# Tuning a minibinder against endolysin

The target is endolysin: MVEINNQRKAFLDMLAWSEGTDNGRQKTRNHGYDVIVGGELFTDYSDHPRKLVTLNPKLKSTGAGRYQLLSRWWDAYRKQLGLKDFSPKSQDAVALQQIKERGALPMIDRGDIRQAIDRCSNIWASLPGAGYGQFEHKADSLIAKFKEAGGTVREIDV

The starting minibinder is: ETLEERVMRVVREAGVFGVVEFLPQDGEIYLLVYVDLRKMSEKQQEELIKKAEKVAGNNVYEVDLIPYPPQ

Predicted starting complex, target first:
Amino acid sequence: MVEINNQRKAFLDMLAWSEGTDNGRQKTRNHGYDVIVGGELFTDYSDHPRKLVTLNPKLKSTGAGRYQLLSRWWDAYRKQLGLKDFSPKSQDAVALQQIKERGALPMIDRGDIRQAIDRCSNIWASLPGAGYGQFEHKADSLIAKFKEAGGTVREIDV
Amino acid sequence: ETLEERVMRVVREAGVFGVVEFLPQDGEIYLLVYVDLRKMSEKQQEELIKKAEKVAGNNVYEVDLIPYPPQ
Repeated sequence: MVEINNQRKAFLDMLAWSEGTDNGRQKTRNHGYDVIVGGELFTDYSDHPRKLVTLNPKLKSTGAGRYQLLSRWWDAYRKQLGLKDFSPKSQDAVALQQIKERGALPMIDRGDIRQAIDRCSNIWASLPGAGYGQFEHKADSLIAKFKEAGGTVREIDV
Repeated sequence: ETLEERVMRVVREAGVFGVVEFLPQDGEIYLLVYVDLRKMSEKQQEELIKKAEKVAGNNVYEVDLIPYPPQ
């Protein structure tokens, strides 16, 4: 299990803002942990809601939770990490594991956030450079959100 | 050989990396094929869907391609 610290928490907050689940506009009872792709909410954290949503004629998704994890990847990561539920703690654990697998944890810890975003861009469609044809935020906007969330950016590598 | 394994062979023969999920919803079974759509033309996507539909037959209600980042 990947440990959380202030830098990693700020990066997760940035991701939730980027994915639109915890951005001050999305209706949520719990910081985006209860959001199904498309904006509907779920209440049962015993498992991923596993709902296929049609967002437009060319885009369907099973994304759910604060970081919009797809149901297929939930199946893999719950087994790998031994998770028993889709609680906020479990959702954080999966996201941190995905970030670790991209090699971005040391970058986050030392404040190399642009590099960390680049390393994670193929995981979250809203990150710049993801290339999925979905909306992408600009890196400067994401770095600003990371700082607003209490993260420290390395000043000499901006 | 399971249905999942047969569908996975279709995905591999299409020359793409992907995974599948059989999702129960609304009394039906959806076959979700998670693939990197950035690497597929619309024609390739249509061909993959048709081949997966042929293999899955009446076991599924529809086949959907779901965008998925590479590992």

All structures and binding effects here are model predictions, so experiments could show something different.

## Step 1: V19Q + V20D + R38M

In the binder's first strand, V19 rests against target R72 and W73, and the V20 backbone hydrogen-bonds to R72. Loop residue R38 hydrogen-bonds to the target's A130 backbone and touches G131 and Y132. Put simply, these changes are predicted to make this binder stick far less tightly. No reliable binding pose emerges, possibly because two separate patches are disturbed together.

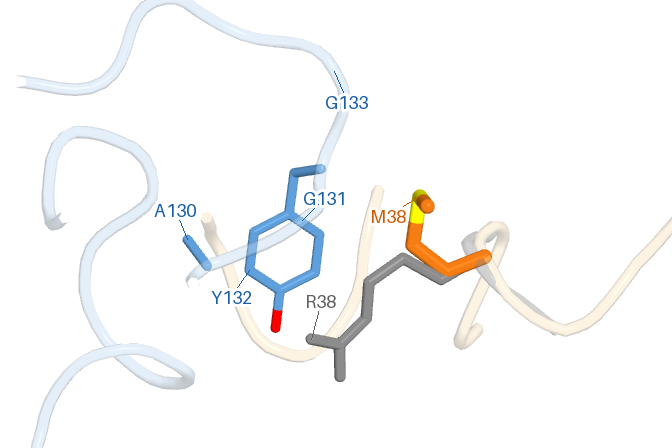
R38M overlaid near target A130, G131 and Y132, with the old side chain gray, the new one orange and target residues blue. Here and below, any dashes link polar atoms that lie close in one sampled model; a bond that most other predictions lack is treated as absent in the text.

## Step 2: Q25R + L32F

Q25 and L32, on the first and second strands, both touch target L52, and Q25 hydrogen-bonds to its backbone. The model suggests this pair likely makes a much looser binder than the current lead. Its placement is uncertain; the larger side chains may crowd that leucine.

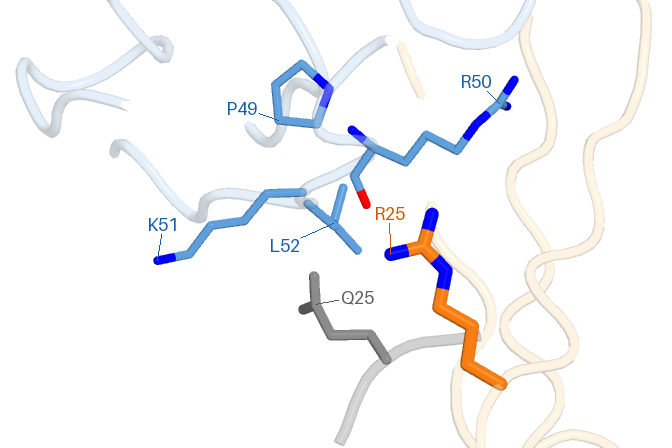
Q25R overlaid near target R50, K51 and L52.

## Step 3: Y30I + L32M + R38M

Second-strand Y30 and L32 lie against target L52, while R38 reaches the target's A130 loop. These changes may render the binder far less potent in predicted binding. With no dependable pose, a poorer fit around the leucine and loss of arginine's hydrogen bond are both plausible causes.

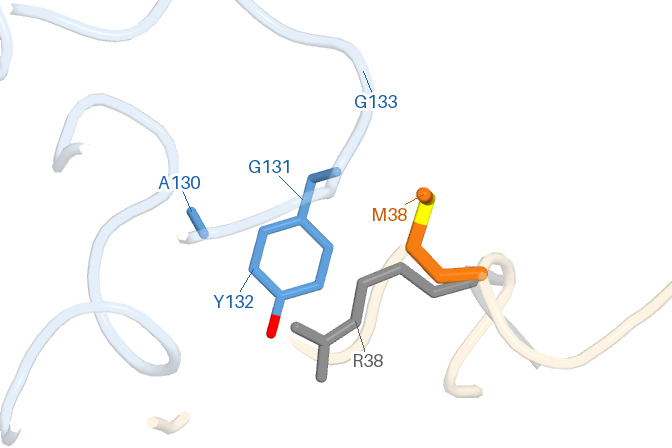
R38M overlaid beside target A130, G131 and Y132.

## Step 4: L23K + P67S

First-strand L23 contacts target R50 and L52, and third-strand P67 contacts target L59. The changed binder is predicted to stick much less tightly. It finds no clear position, perhaps because lysine brings a positive charge near target R50.

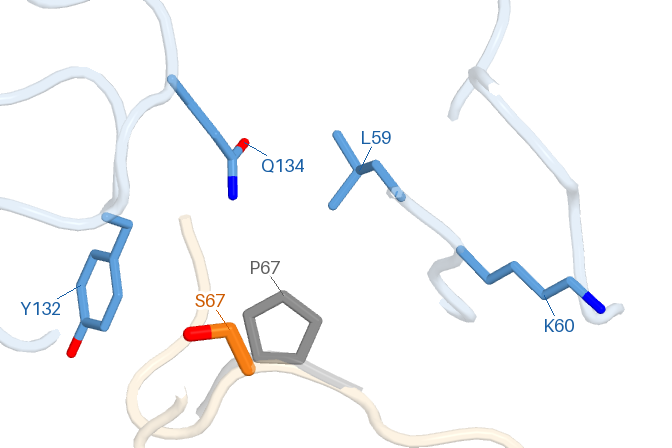
P67S overlaid near target L59, K60 and Y132.

## Step 5: D64E + P67D + P69M + P70G

On the third strand, D64 forms a salt bridge with target K60, and P67 touches target L59. In the tail, P69 meets target N122, I123 and Y132, while P70 only grazes the surface. This set likely gives a tighter binder, according to the model, and becomes the current lead.

E64 keeps the salt bridge, D67 touches target Y132, and M69 settles against target W73 and I123; G70 makes only light contact. New hydrogen bonds join R38 to target N122 and the Y68 backbone to target W73, although Y34 loses those to target T62 and S71. Removing three rigid prolines may let the tail fit better, but no single change can take the credit.

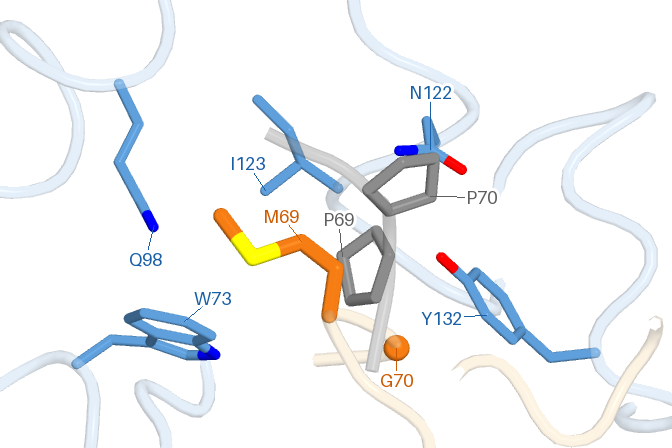
P69M + P70G among target W73, N122, I123 and Y132.

## Step 6: E62S + I66L

Both third-strand residues meet target K60, E62 through a salt bridge and I66 through packing. The pair may render the binder more potent in computed binding, and it is carried forward.

S62 has no lasting contact, while L66 touches target L52 as well as K60. The G70 backbone gains a hydrogen bond to the target's I123 backbone. These gains may outweigh the lost salt bridges from E62 and from E42 to target K58, especially with E64 still available to pair with target K60.

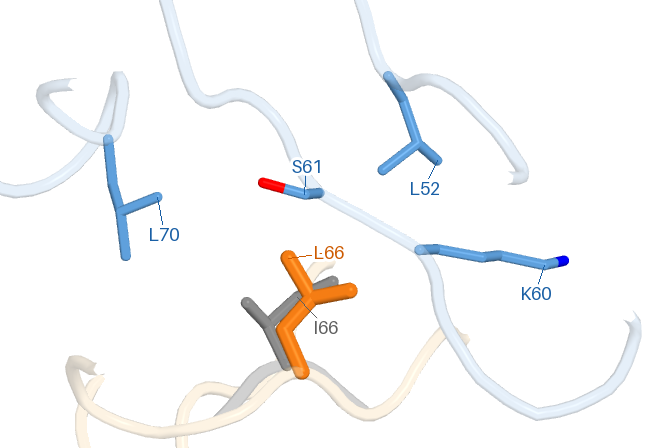
I66L beside target L52 and K60.

## Step 7: L23V + Q25N + M69E

L23 touches target R50 and L52, Q25 hydrogen-bonds to that leucine's backbone, and M69 lies against target W73 and I123. Put simply, the trio is expected to make the binder stick far less tightly. The pose is unresolved, but the shorter strand residues may fall out of reach, and glutamate is a poor match for a hydrophobic patch.

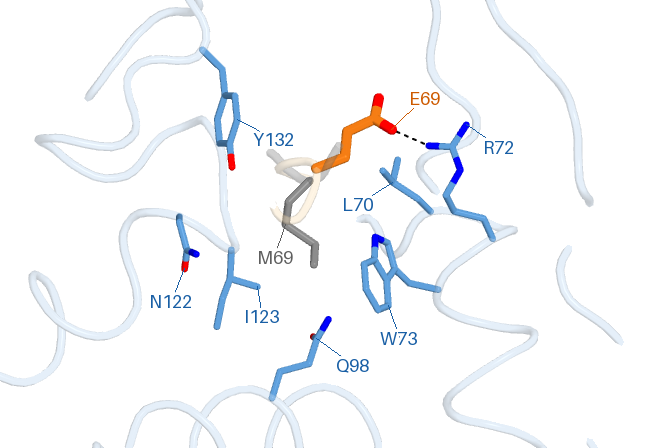
M69E near target W73 and I123.

## Step 8: V20E + Y34S

V20 holds target R72 through its backbone, and second-strand Y34 hydrogen-bonds to target T62 while leaning on L70 and R72. These changes likely make the modelled binder much looser than the current lead. No convincing complex forms; serine probably cannot fill the space left by the aromatic ring.

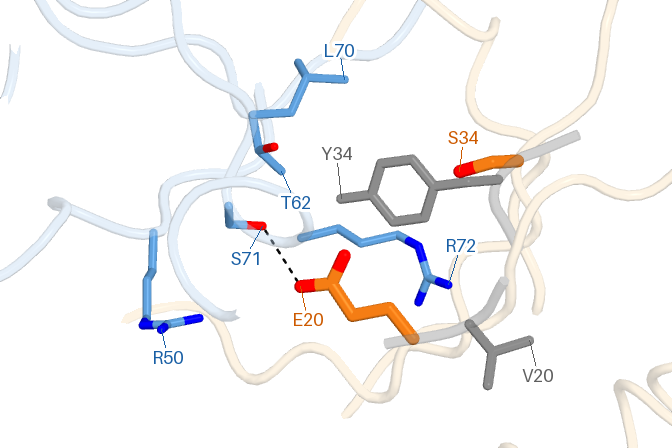
Y34S + V20E near target T62, L70 and R72.

## Step 9: M69P + G70P

M69 contacts target W73 and I123, and the G70 backbone hydrogen-bonds to target I123 and Y132. Restoring the prolines may leave the binder far less potent in predicted binding.

P69 touches target L70 and W73, and P70 touches target N122 and I123, but the backbone hydrogen bonds from positions 68 and 70 disappear. Proline has no amide hydrogen and restricts backbone angles, which could explain why the tail touches the target yet loses these bonds.

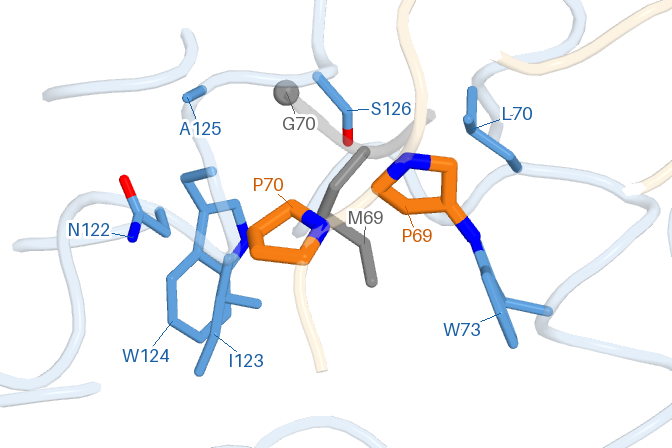
M69P + G70P beside target L70, W73, N122 and I123.

## Step 10: L66I + M69P + G70P

L66 spans target L52 and K60, while M69 and G70 both engage target I123. Reverting all three is predicted to make the binder stick much less tightly. I66 keeps only target K60, P69 meets target Y132, and P70 just brushes target A125. The tail again loses backbone hydrogen bonds, suggesting the same problem with rigidity.

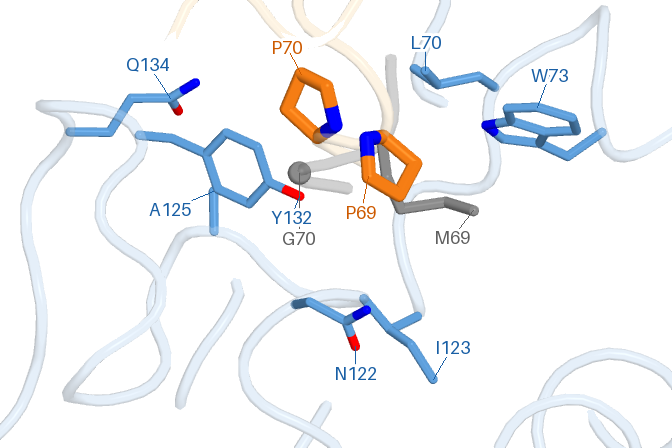
M69P + G70P near target I123, A125 and Y132.

## Step 11: E21Y + Y34T + R38S + Y68F

First-strand E21 hydrogen-bonds to target S71 and the R72 backbone. Y34, R38 and Y68 lie against target L70, Y132 and W73, respectively, and each also makes hydrogen bonds. The likely result, as modelled, is a far looser binder. No trustworthy pose remains to separate the causes, though shortening Y34 and R38 could remove considerable contact.

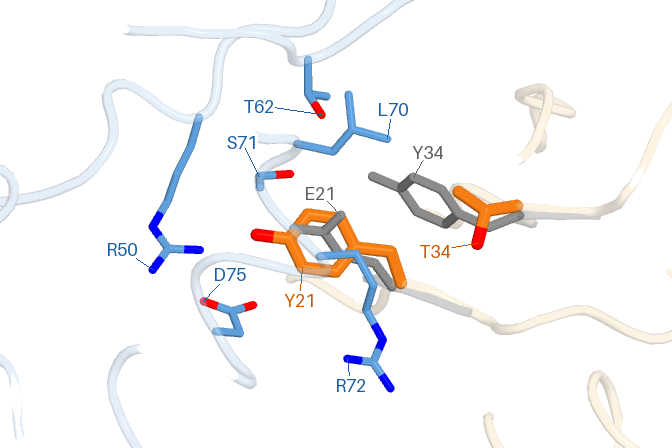
E21Y + Y34T overlaid near target T62, L70, S71 and R72.

## Step 12: V19R + L23M + Y34I + L66T

V19 and Y34 both contact target R72, while L23 and L66 both contact target L52. The set may render the binder much less potent at binding, going by the prediction. Its contacts cannot be assigned, but arginine at position 19 could repel target R72.

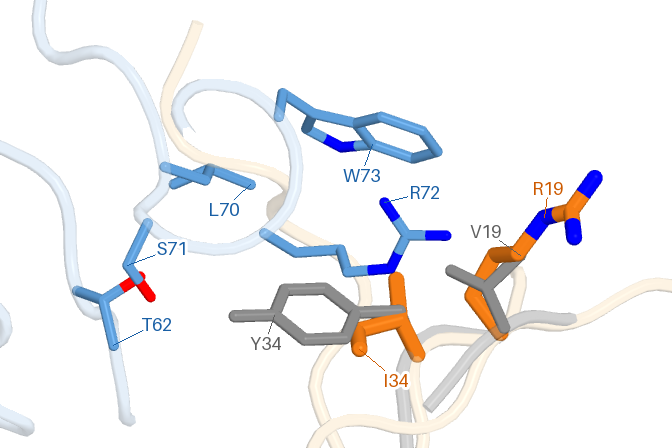
V19R + Y34I overlaid beside target L70, R72 and W73.

## Step 13: V11I + A52L + Y61K

Binder V11 and A52 sit in the first and second helices, and Y61 in a loop; none steadily touches the target. Put simply, these changes are predicted to make the binder stick more tightly, and this becomes the current lead.

The new residues make no steady contact either, while R38 loses its contact with target G131 and G70 its hydrogen bond to target Y132. The contacts do not explain the gain; better packing within the binder is one possibility.

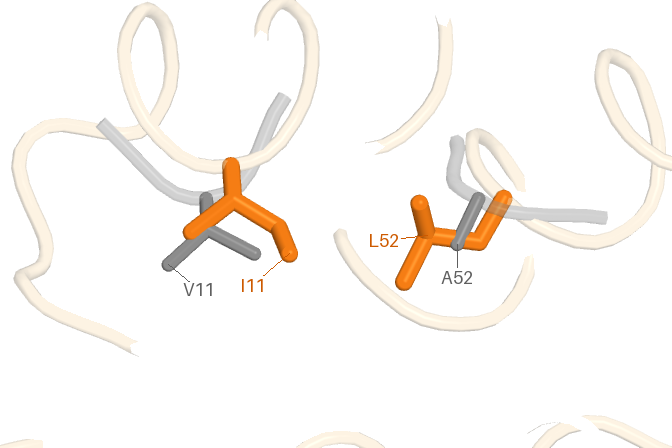
V11I + A52L in the binder, with no target residue near enough to draw.

## Step 14: Y34K + E64A + M69V + Q71V

Y34 touches target L70 and R72, E64 pairs with target K60, and M69 meets target W73 and I123. Terminal Q71 lies along target Q68, L69 and L70, hydrogen-bonds to Q98, and pairs backbone to backbone with I123 and A125. These changes likely make predicted binding far looser. No firm pose appears; alanine cannot keep the salt bridge, and valine lacks glutamine's reach and polar tip.

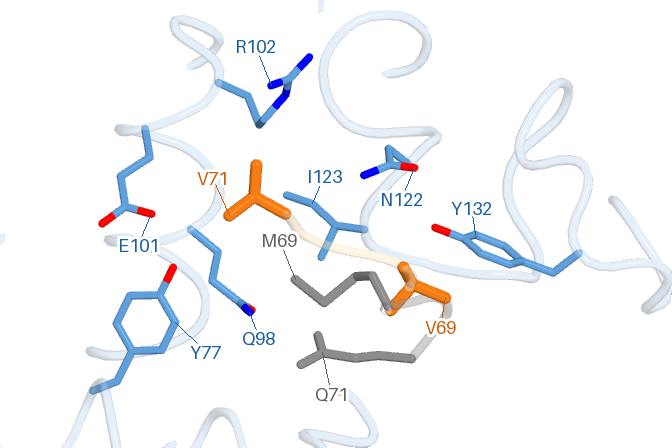
Q71V + M69V overlaid near target Q98, N122 and I123.

## Step 15: Y30E + R38K + G70I

Y30 rests on target L52, R38 holds target A130 and Y132, and G70 bonds to the target's I123 backbone. The trio may render the binder far less potent in modelled binding.

E30 and K38 make no lasting contact, and I70 touches target I123 and A125 without the backbone bond. L23 and Q25 also stop packing against target L52. A charge probably suits that leucine poorly, and lysine may not replace arginine's flat, hydrogen-bonding head.

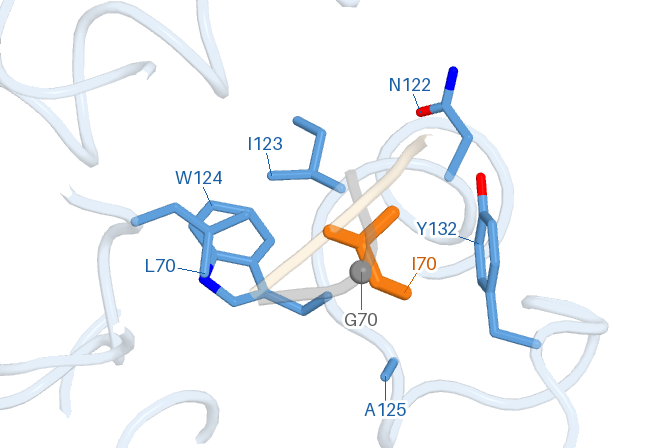
G70I beside target I123 and A125.

## Step 16: L32F + L66M + M69E + G70P

L32 touches target L52, L66 touches target K60, and M69 and G70 hold the tail against target I123. The changed binder is expected to stick far less tightly. Its pose is undefined, and L32F, M69E and G70P each appeared in earlier unfavorable sets, so any could contribute.

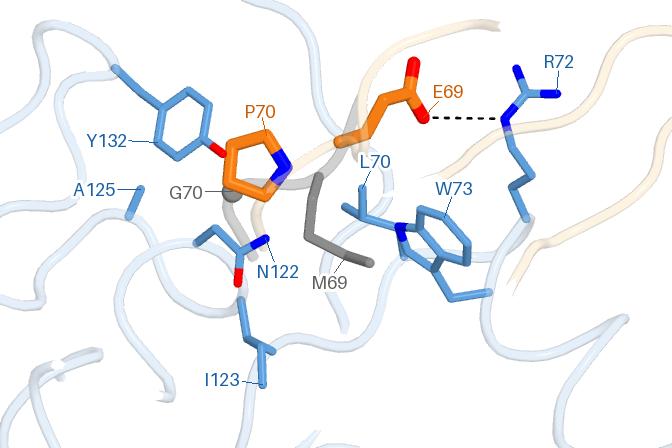
G70P + M69E near target W73, I123 and A125.

## Step 17: L52A + G70P

The binder's own L52 has no steady target contact, while G70 hydrogen-bonds to target I123. The pair likely makes a looser binder, though the predicted drop is smaller than in the previous step. A52 stays off the interface, P70 trades the backbone bond for contact with target A125 and Y132, and M69 leaves target I123. Proline is a plausible cause, but the helix change may also matter.

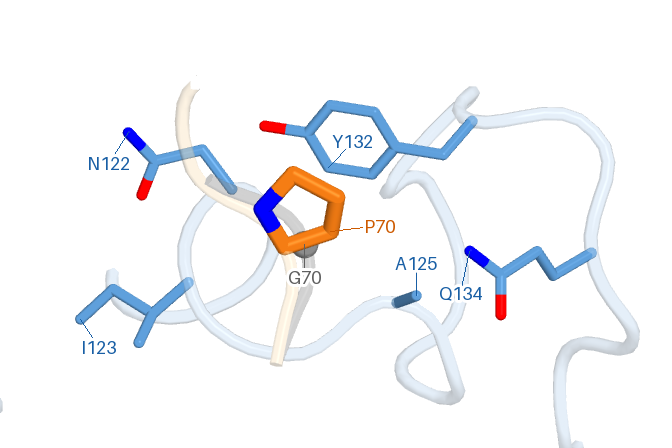
G70P among target I123, A125 and Y132.

## Step 18: R38H + Q71R

R38 bonds to the target's A130 backbone, and Q71 to target Q98, I123 and A125. These changes may render the binder much less potent in computed binding. H38 retains only contact with target Y132, while R71 lies against target W73. The tail gains other hydrogen bonds, but they apparently cannot replace the glutamine's network and the arginine's reach.

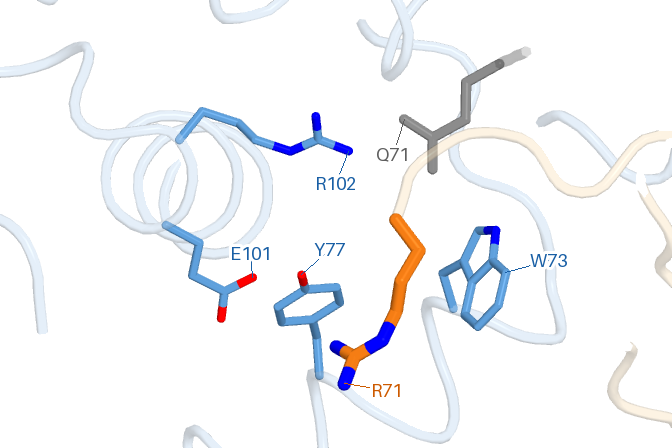
Q71R near target W73, Y77, E101 and R102, with the old binder overlaid on the new pose.

## Step 19: M69P + G70P

In the current lead, M69 still touches target W73 and I123, and G70 bonds to the latter's backbone. Put simply, the prolines are predicted to make this binder stick far less tightly. P69 keeps target W73 and P70 only skims target Y132. Neither holds target I123, again suggesting a tail too constrained to fit.

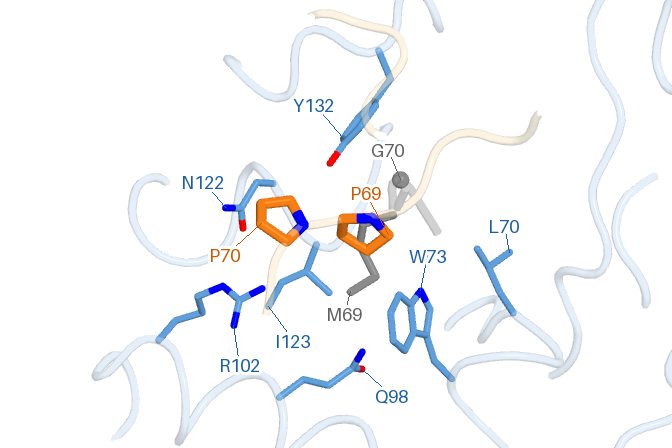
M69P + G70P beside target W73, I123 and Y132.

## The resulting design

The best design comes from step 13 and combines D64E + P67D + P69M + P70G, E62S + I66L and V11I + A52L + Y61K. Its predicted binding is far better than that of the start.

Its sequence is: ETLEERVMRVIREAGVFGVVEFLPQDGEIYLLVYVDLRKMSEKQQEELIKKLEKVAGNNVKSVELLDYMGQ

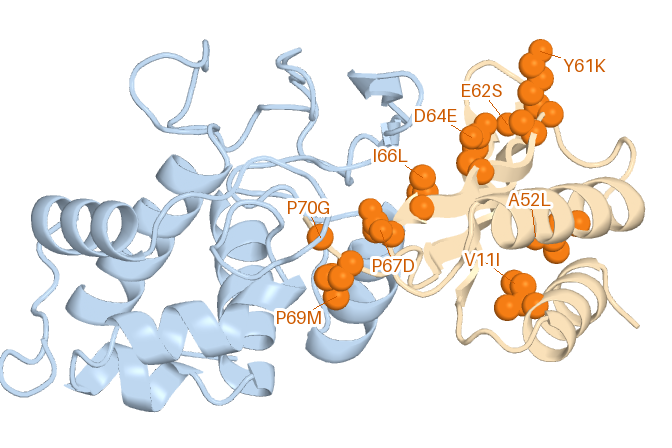
The final complex, with the target pale blue, the binder pale orange and side chains that differ from the start as orange spheres.

## What this target wants

The predictions favor a binder sheet that surrounds target L52 with L23, Q25, Y30 and L32. Against the target's L70 to W73 stretch, they favor hydrophobic V19, hydrogen-bonding E21 and aromatic Y34. An acid at binder position 64 and leucine at 66 suit target K60, and arginine at 38 reaches the target's A130 backbone.

In the tail, they favor methionine at 69 for target W73 and I123, glycine at 70 for backbone pairing with target I123, and glutamine at 71 for target Q98.

They argue against proline at 69 and 70, new charges at the hydrophobic contacts, and smaller residues at 34 or 38. Because every step combines changes, each single-position preference remains an inference.